Designing a nanobody against a DUF3237 domain protein

The target is a DUF3237 domain protein from the leotiomyceta fungi, possibly one domain of a longer chain. Its binding site combines a helix, several loops and hydrophobic side chains on neighboring strands.

Target sequence: MAGFPSLKPAFTVRVAVDAPFPVGSHHRKAPLVVVPMVGGTVISEPGFTPALNAKFEGIGNDYIRNDPDGKYMRLNAHGVVKTDDDALIYIHYQGTVNLTEGVVKALSGQAGDAETPYGDSFTSFNIETGDERYKDLENGVFVGQGHFVTKTGEKAIVEYKVSQVVLG

Starting nanobody sequence: QVQLQESGGGLVQAGGSLRLSCAASGTDFAIYVNGWYRQAPGKQREWVAGIVGADRILYADFVKGRFTISRDNAKNTVFLQMNSLKPEDTAVYYCNRTMLFAVDDKDPWGKGTQVTVSS

This is the structural model for those sequences.
Amino acid sequence: MAGFPSLKPAFTVRVAVDAPFPVGSHHRKAPLVVVPMVGGTVISEPGFTPALNAKFEGIGNDYIRNDPDGKYMRLNAHGVVKTDDDALIYIHYQGTVNLTEGVVKALSGQAGDAETPYGDSFTSFNIETGDERYKDLENGVFVGQGHFVTKTGEKAIVEYKVSQVVLG
Amino acid sequence: QVQLQESGGGLVQAGGSLRLSCAASGTDFAIYVNGWYRQAPGKQREWVAGIVGADRILYADFVKGRFTISRDNAKNTVFLQMNSLKPEDTAVYYCNRTMLFAVDDKDPWGKGTQVTVSS
């Protein structure tokens, strides 16, 4: 289709999350739930420049709003990754999770070990860094498709396959 | 910690119906997945049904078409309407809640309510 952009594989983001904080909200119908981001990786696809091999540094947070009808949650996640050559990169993503039966069962502990299909979560990624080696990441437009991986006794993992928006 | 209270159990003939209630005061239904569970003697507790927000409803395969979960926000109550009951539905039924991403972190279980289905 003329004028529509194309997508090129860029990197995979994996985030390990910890137990949520149910902050709620007095004045909003979509309450706040804050989910700590306590680990994970960012690893580039072959051929993506700049090459990325990074781990989450410190603790991030996803500031989630739950839709009152129970069909979507709205993501607003912020974290820092550190590359294997010591660069610090800020990663911010926003998007949605469709609370399908599979997603709800996995994330509420009703499915045991589970891996949901891709297509239930879509996100956009914003990236910032002061490191010259990685500065071109700030100029890209990135979108992700995600799924969830749960294993009994382990922290839940969200995994995003992220593509760069490029000329169609 | 929140401890939910179950009621509405009893003895019923196979093919009959019961409606269970779960008092859930203090629960923000937009945050929590409210669920029904059951435990037969000598078996593990198993999930039966859940509700997220106003409209996302989930059932275990073994009860689909027979059970209906619902809620009354004004009364802070979650219900389980059980129709076409079978002897294998005999169990103590519990309600509980969880948050998404809190897979291992549940509130303490209540006493439950006994459902007995005779042949």

All structures and binding outcomes here are predicted from computer models of the complex, not measured. Residues are numbered sequentially along each chain, not by an antibody scheme.

At the start, the binder's CDR1 loop lies against target Pro22 and Pro31, CDR2 follows target Pro68 to Gly70 and reaches the helix, and CDR3 sits among hydrophobic residues around target Leu107. Each design is made from the baseline, the best design so far.

Binder Ala54 forms a backbone hydrogen bond with target Pro68, and binder Leu58 rests on target Glu101 and Val104. Does editing Ala54 to Glu and Leu58 to Phe reduce predicted affinity? No, it raises it, and both edits enter the baseline. Glu54 keeps the bond and leans on target Pro68 and Asp69, while Phe58 also reaches target Thr100. Either larger side chain could help by covering more surface.

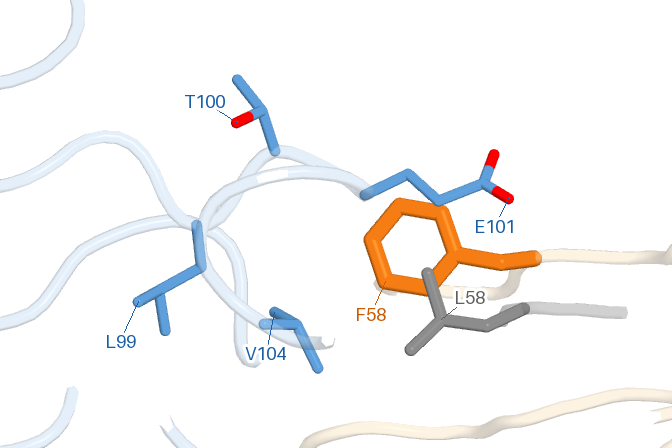
Leu58 to Phe beside target Thr100, Glu101 and Val104, with the old side chain gray, the new one orange and target residues blue. Only one of the repeated predictions is pictured each time, with dashes for its possible hydrogen bonds; the text follows the consensus of the predictions, so the two can differ.

Binder Asp55 and Arg56 both bond to the backbone of target Asp69, and Arg56 also hydrogen-bonds to target Asn98. Would a design with Asp55 to Leu and Arg56 to Tyr beat the baseline? Probably not; it is predicted to fall far short. Leu55 loses its bond and only grazes Asp69, while Tyr56 keeps its backbone bonds but gives up Asn98. These polar losses may outweigh any relief of the repulsion between the two aspartates.

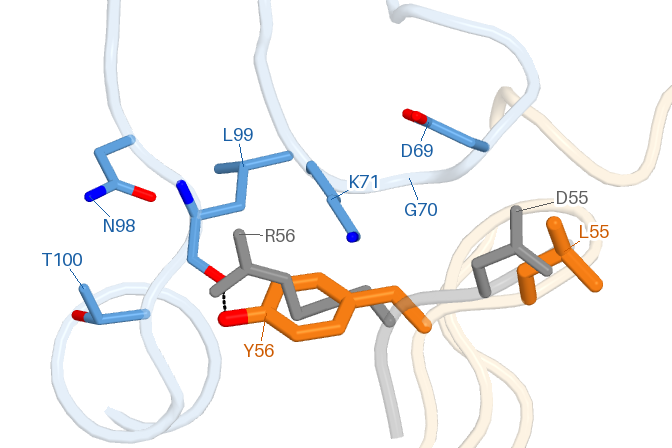
Asp55 to Leu and Arg56 to Tyr near target Asp69, Lys71, Asn98 and Leu99.

Binder Val52 touches target Gly70 and Val104, and binder Val103 touches target Leu107. Is it true that editing Val52 to Leu and Val103 to Met weakens binding? No, modeled binding is stronger, and both edits are kept. Leu52 makes only glancing contacts, whereas Met103 extends from Leu107 to target Thr150 and Ala156. Methionine's reach is a plausible explanation, though neither edit is tested alone.

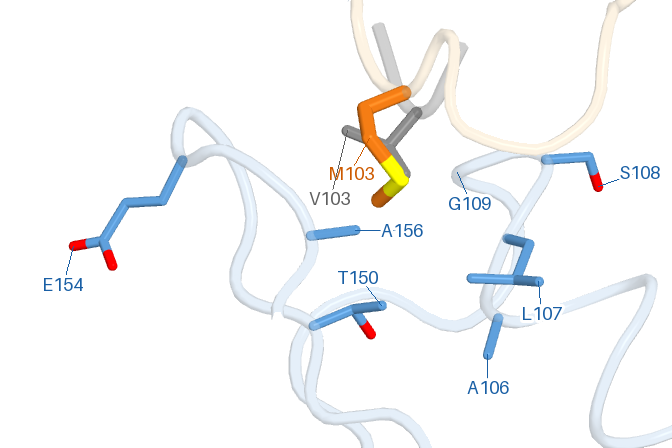
Val103 to Met among target Leu107, Thr150 and Ala156.

Binder Tyr32 brushes target Pro22, and binder Phe101 nestles among target Val17, Val35, Met73, Leu107 and Phe148. Does editing Tyr32 to Phe and Phe101 to Val improve binding? No, predicted binding declines. Phe32 has no lasting contact, and Val101 picks up target Pro20 but loses Met73 and Phe148. Valine is probably too small to fill this hydrophobic pocket.

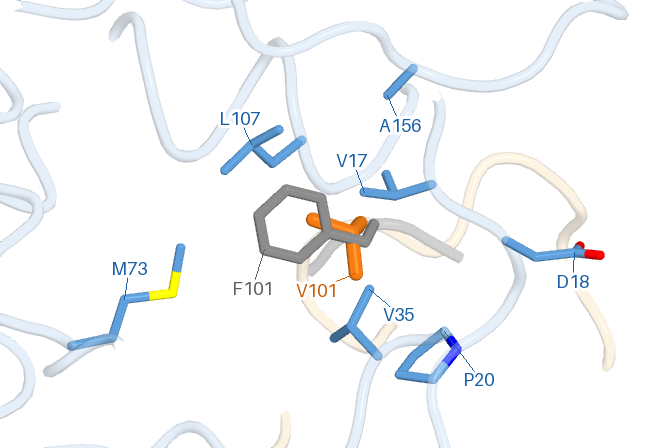
Phe101 to Val among target Val17, Val35, Met73 and Leu107.

Binder Tyr59 grazes target Glu101, and binder Leu100 lies against target Leu99, Val104 and Leu107. Does editing Tyr59 to Phe and Leu100 to Tyr reduce affinity? Yes, the computed affinity drops. Phe59 remains peripheral, while Tyr100 trades Leu99 and Val104 for target Met73 and a hydrogen bond to target Asn66. The new bond may not repay the lost hydrophobic fit.

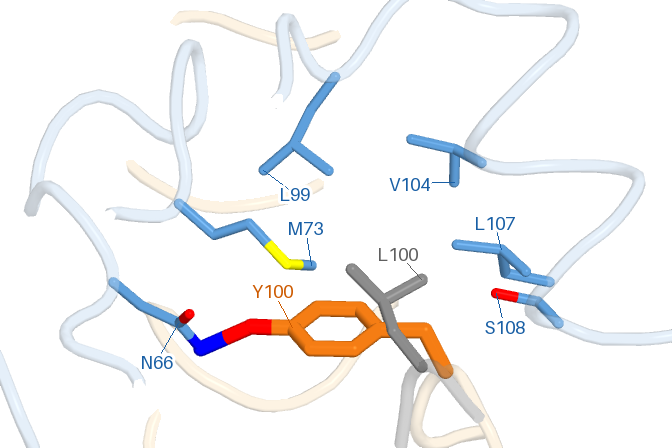
Leu100 to Tyr near target Asn66, Met73, Val104 and Leu107.

Binder Glu54 bonds to target Pro68 and touches target Asp69, while binder Asp104 skims target Gly153 and Glu154. Would a design with Glu54 to Asn and Asp104 to Ser outdo the baseline? Probably not; it is expected to bind less well. Asn54 keeps the backbone bond but no longer rests on Asp69, and Ser104 makes no stable contact. Binder Asp55 also leaves target Lys71, suggesting a looser hold on that loop.

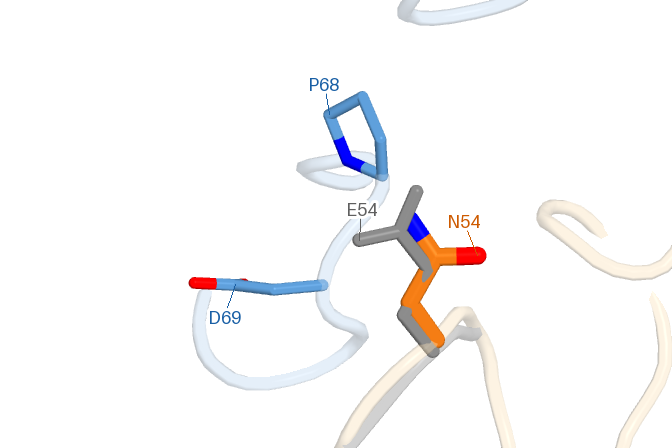
Glu54 to Asn beside target Pro68 and Asp69.

Binder Tyr32 lies at the edge of target Pro22, and binder Leu100 meets target Leu99, Val104 and Leu107. Is it true that a design with Tyr32 to Glu and Leu100 to Val binds more poorly? Yes, according to the prediction. Glu32 finds no steady partner, and Val100 touches target Met73 and Leu107. Like tyrosine, valine loses Leu99 and Val104, so leucine's particular shape may matter.

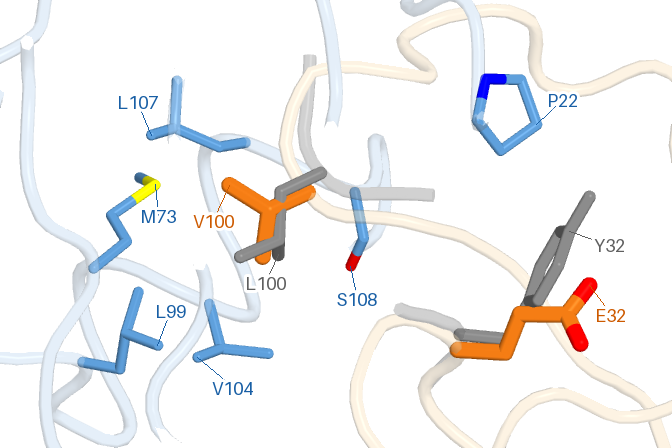
Tyr32 to Glu and Leu100 to Val with target Pro22, Met73, Leu99, Val104 and Leu107.

Binder Glu54 and Asp55 both sit against the acidic target Asp69. Does editing Glu54 to Arg and Asp55 to Val improve binding? No, predicted binding is on a par, and the baseline stays. Arg54 bonds to the backbones of target Pro68 and Asp69, and Val55 retains the backbone bond to Asp69. Backbone pairing and close fit seem to matter more here than charge.

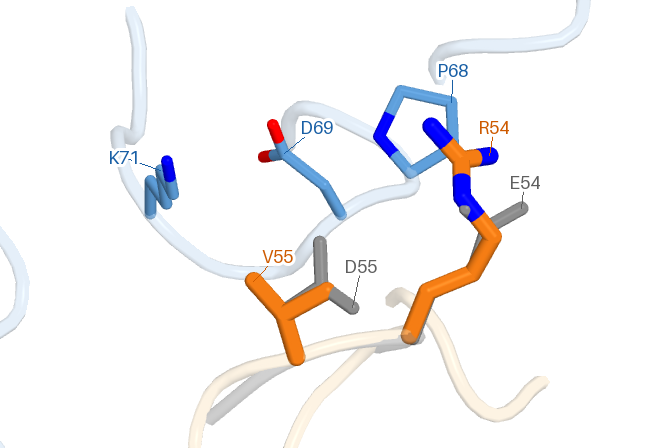
Glu54 to Arg and Asp55 to Val along target Pro68, Asp69 and Lys71.

Binder Gly53 lightly touches target Pro68 to Gly70, and binder Asp105 contacts target Ala19. Does editing Gly53 to Tyr and Asp105 to Asn reduce affinity? Yes, modeled affinity falls. Tyr53 rests on Pro68, Asn105 loses Ala19, and binder Ala30 and Ile31 both leave target Pro31. The added bulk may displace CDR1, even though binder Phe29 gains contacts.

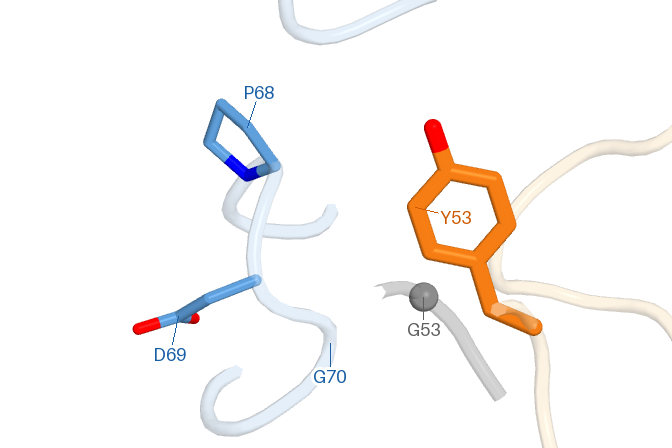
Gly53 to Tyr beside target Pro68, Asp69 and Gly70.

Binder Asp28 touches target Pro31, and binder Val33 touches target Val104. Would a design with Asp28 to Lys and Val33 to Ile beat the baseline? Probably not; its predicted binding falls short. Ile33 still meets Val104, but Lys28 has no lasting contact. That loss may contribute, though the contacts explain little here.

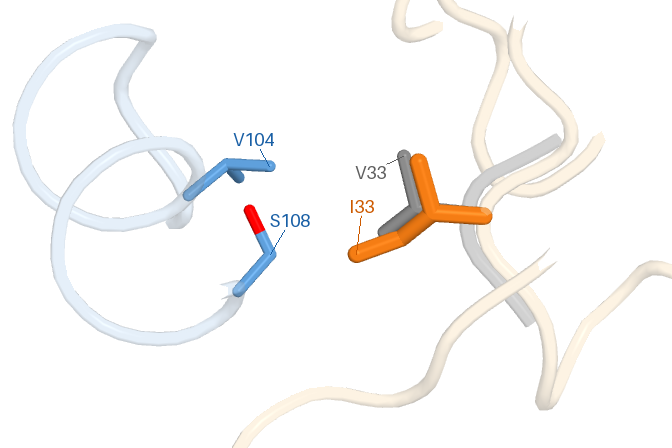
Val33 to Ile near target Val104 and Ser108.

Binder Asp55 lies against target Asp69 and Lys71, and binder Asp104 just reaches target Gly153 and Glu154. Is it true that editing Asp55 to Glu and Asp104 to Ser weakens binding? No, computed binding is comparable, and the baseline is unchanged. Glu55 forms a salt bridge with Lys71, while Ser104 has no steady partner. The bridge may be worth little beside the negative Asp69, or the other edit may offset it.

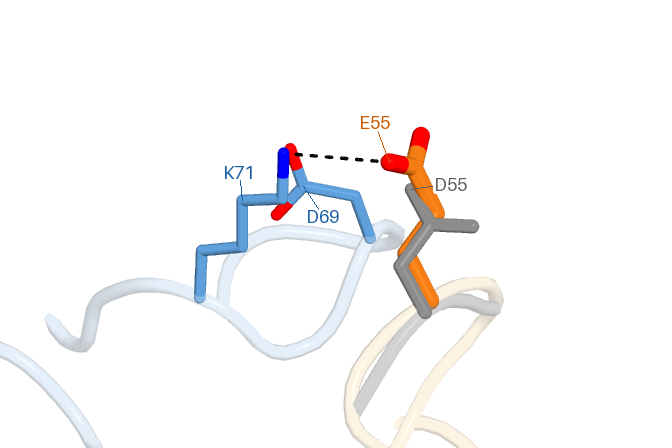
Asp55 to Glu beside target Asp69 and Lys71.

Binder Ala30 touches target Pro31 and hydrogen-bonds through its backbone to target Asn66, while binder Gly53 skirts target Pro68 to Gly70. Does editing Ala30 to Leu and Gly53 to Arg improve binding? No, it is predicted to decline. Leu30 loses both contacts. Arg53 bonds to the Pro68 backbone, but binder Glu54 and Asp55 lose their own backbone bonds to that loop. One or both positions probably lack room for a large side chain.

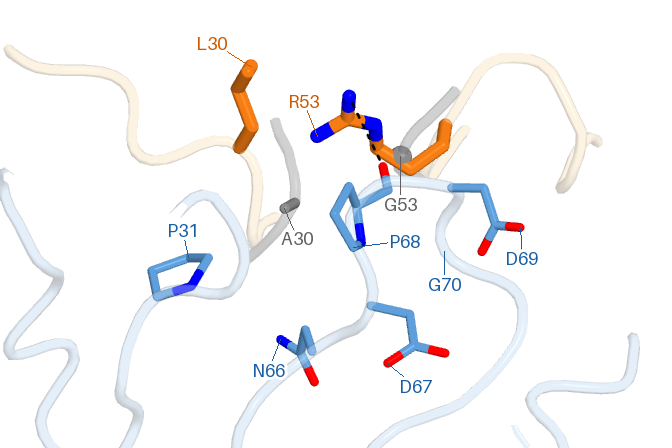
Ala30 to Leu and Gly53 to Arg with target Pro31, Asn66, Pro68 and Asp69.

Binder Ile31 sits among target Pro22, Pro31 and Val33, while binder Asp107 has no regular target contact. Does editing Ile31 to Gly and Asp107 to Ser reduce affinity? Yes, expected affinity is lower. Gly31 only grazes target Asn66, binder Ala30 loses its bond there, and Ser107 stays unengaged. Glycine likely strips away hydrophobic contact and loosens CDR1.

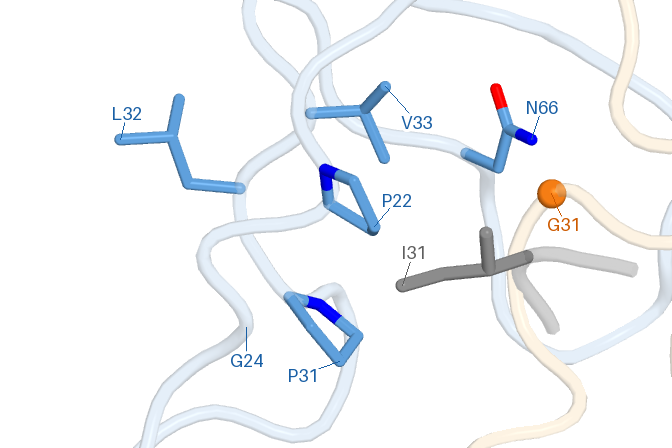
Ile31 to Gly near target Pro22, Pro31, Val33 and Asn66.

Binder Gly53 borders target Pro68 to Gly70, and binder Phe58 covers target Thr100, Glu101 and Val104. Would a design with Gly53 to Ile and Phe58 to Tyr surpass the baseline? Probably not; it is predicted to bind far more weakly. Ile53 presses on target Asp69 and Gly70, Tyr58 loses Thr100, and binder Ala30, Ile31 and Val33 all shed contacts. Bulk at position 53 may again disturb neighboring residues, although the new hydroxyl could share the blame.

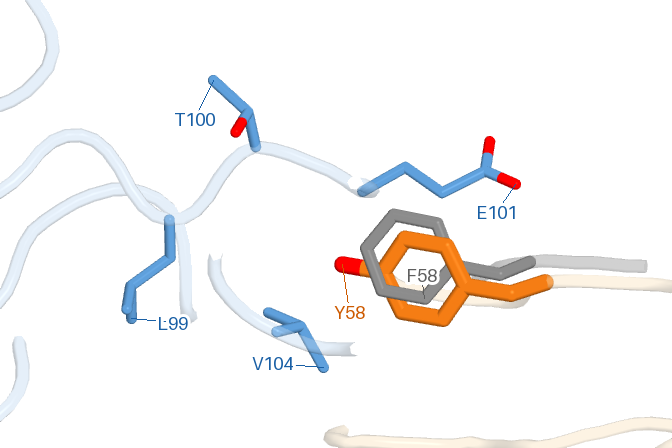
Phe58 to Tyr beside target Thr100, Glu101 and Val104.

Binder Asp55 contacts target Asp69 and Lys71, and binder Phe58 lies over target Thr100, Glu101 and Val104. Is it true that a design with Asp55 to Glu and Phe58 to Val binds more poorly? No, it is predicted to bind more strongly, and both edits are kept. Glu55 again forms a salt bridge with Lys71, Val58 exchanges Thr100 for target Lys105, and binder Arg56 settles onto Val104. Glu55 brings no net gain when paired with Ser104, so the compact valine may help, alone or together with the bridge.

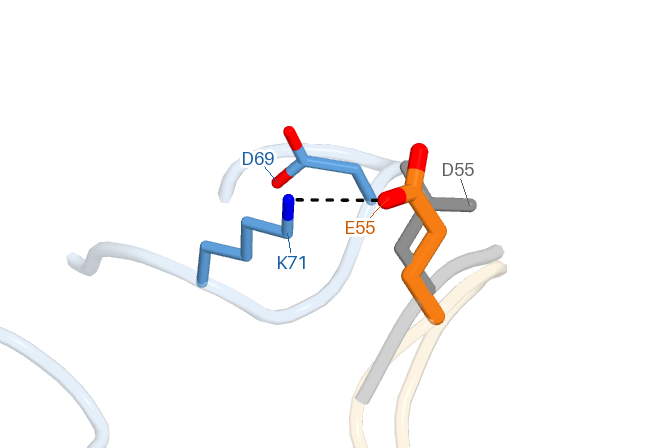
Asp55 to Glu with target Asp69 and Lys71.

This design is the best overall and is predicted to bind far better than the start, with a confidently modeled interface. It carries Val52 to Leu, Ala54 to Glu, Asp55 to Glu, Leu58 to Val and Val103 to Met.

Final sequence: QVQLQESGGGLVQAGGSLRLSCAASGTDFAIYVNGWYRQAPGKQREWVAGILGEERIVYADFVKGRFTISRDNAKNTVFLQMNSLKPEDTAVYYCNRTMLFAMDDKDPWGKGTQVTVSS

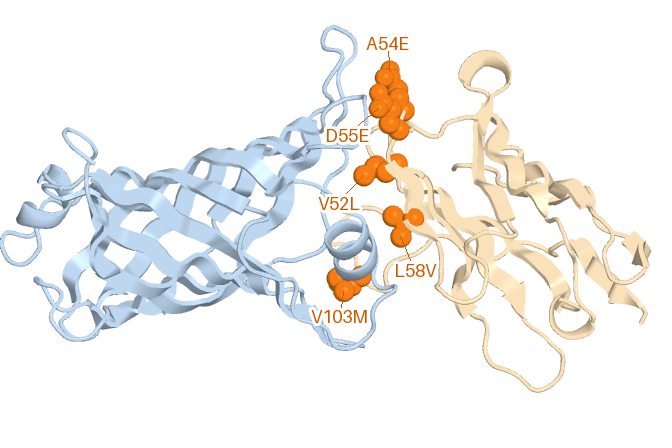
The final complex, with the target pale blue, the binder pale orange and side chains that differ from the start as orange spheres.

Because the edits come in pairs, lessons about single positions are inferences. The predictions favor a hydrophobic CDR3 around target Leu107, with a large aromatic at binder position 101, leucine at 100 and a long methionine at 103. In CDR1 they favor a small Ala30 and a hydrophobic Ile31 against the target's prolines. Binder framework residues Tyr37 and Trp47 meet target Gln110 but are untested.

In CDR2, the predictions favor glycine at 53, and residues at 54 and 55 that preserve the backbone bonds and close fit to target Pro68 and Asp69. Glutamate serves at both, though negative charge appears optional. The best design also keeps Arg56 and sets a compact, nonpolar Val58 against the helix. The edits to avoid are those that add bulk at 30 or 53, shrink 31 or 101, reshape 100, or pull CDR2 away from the target's backbone.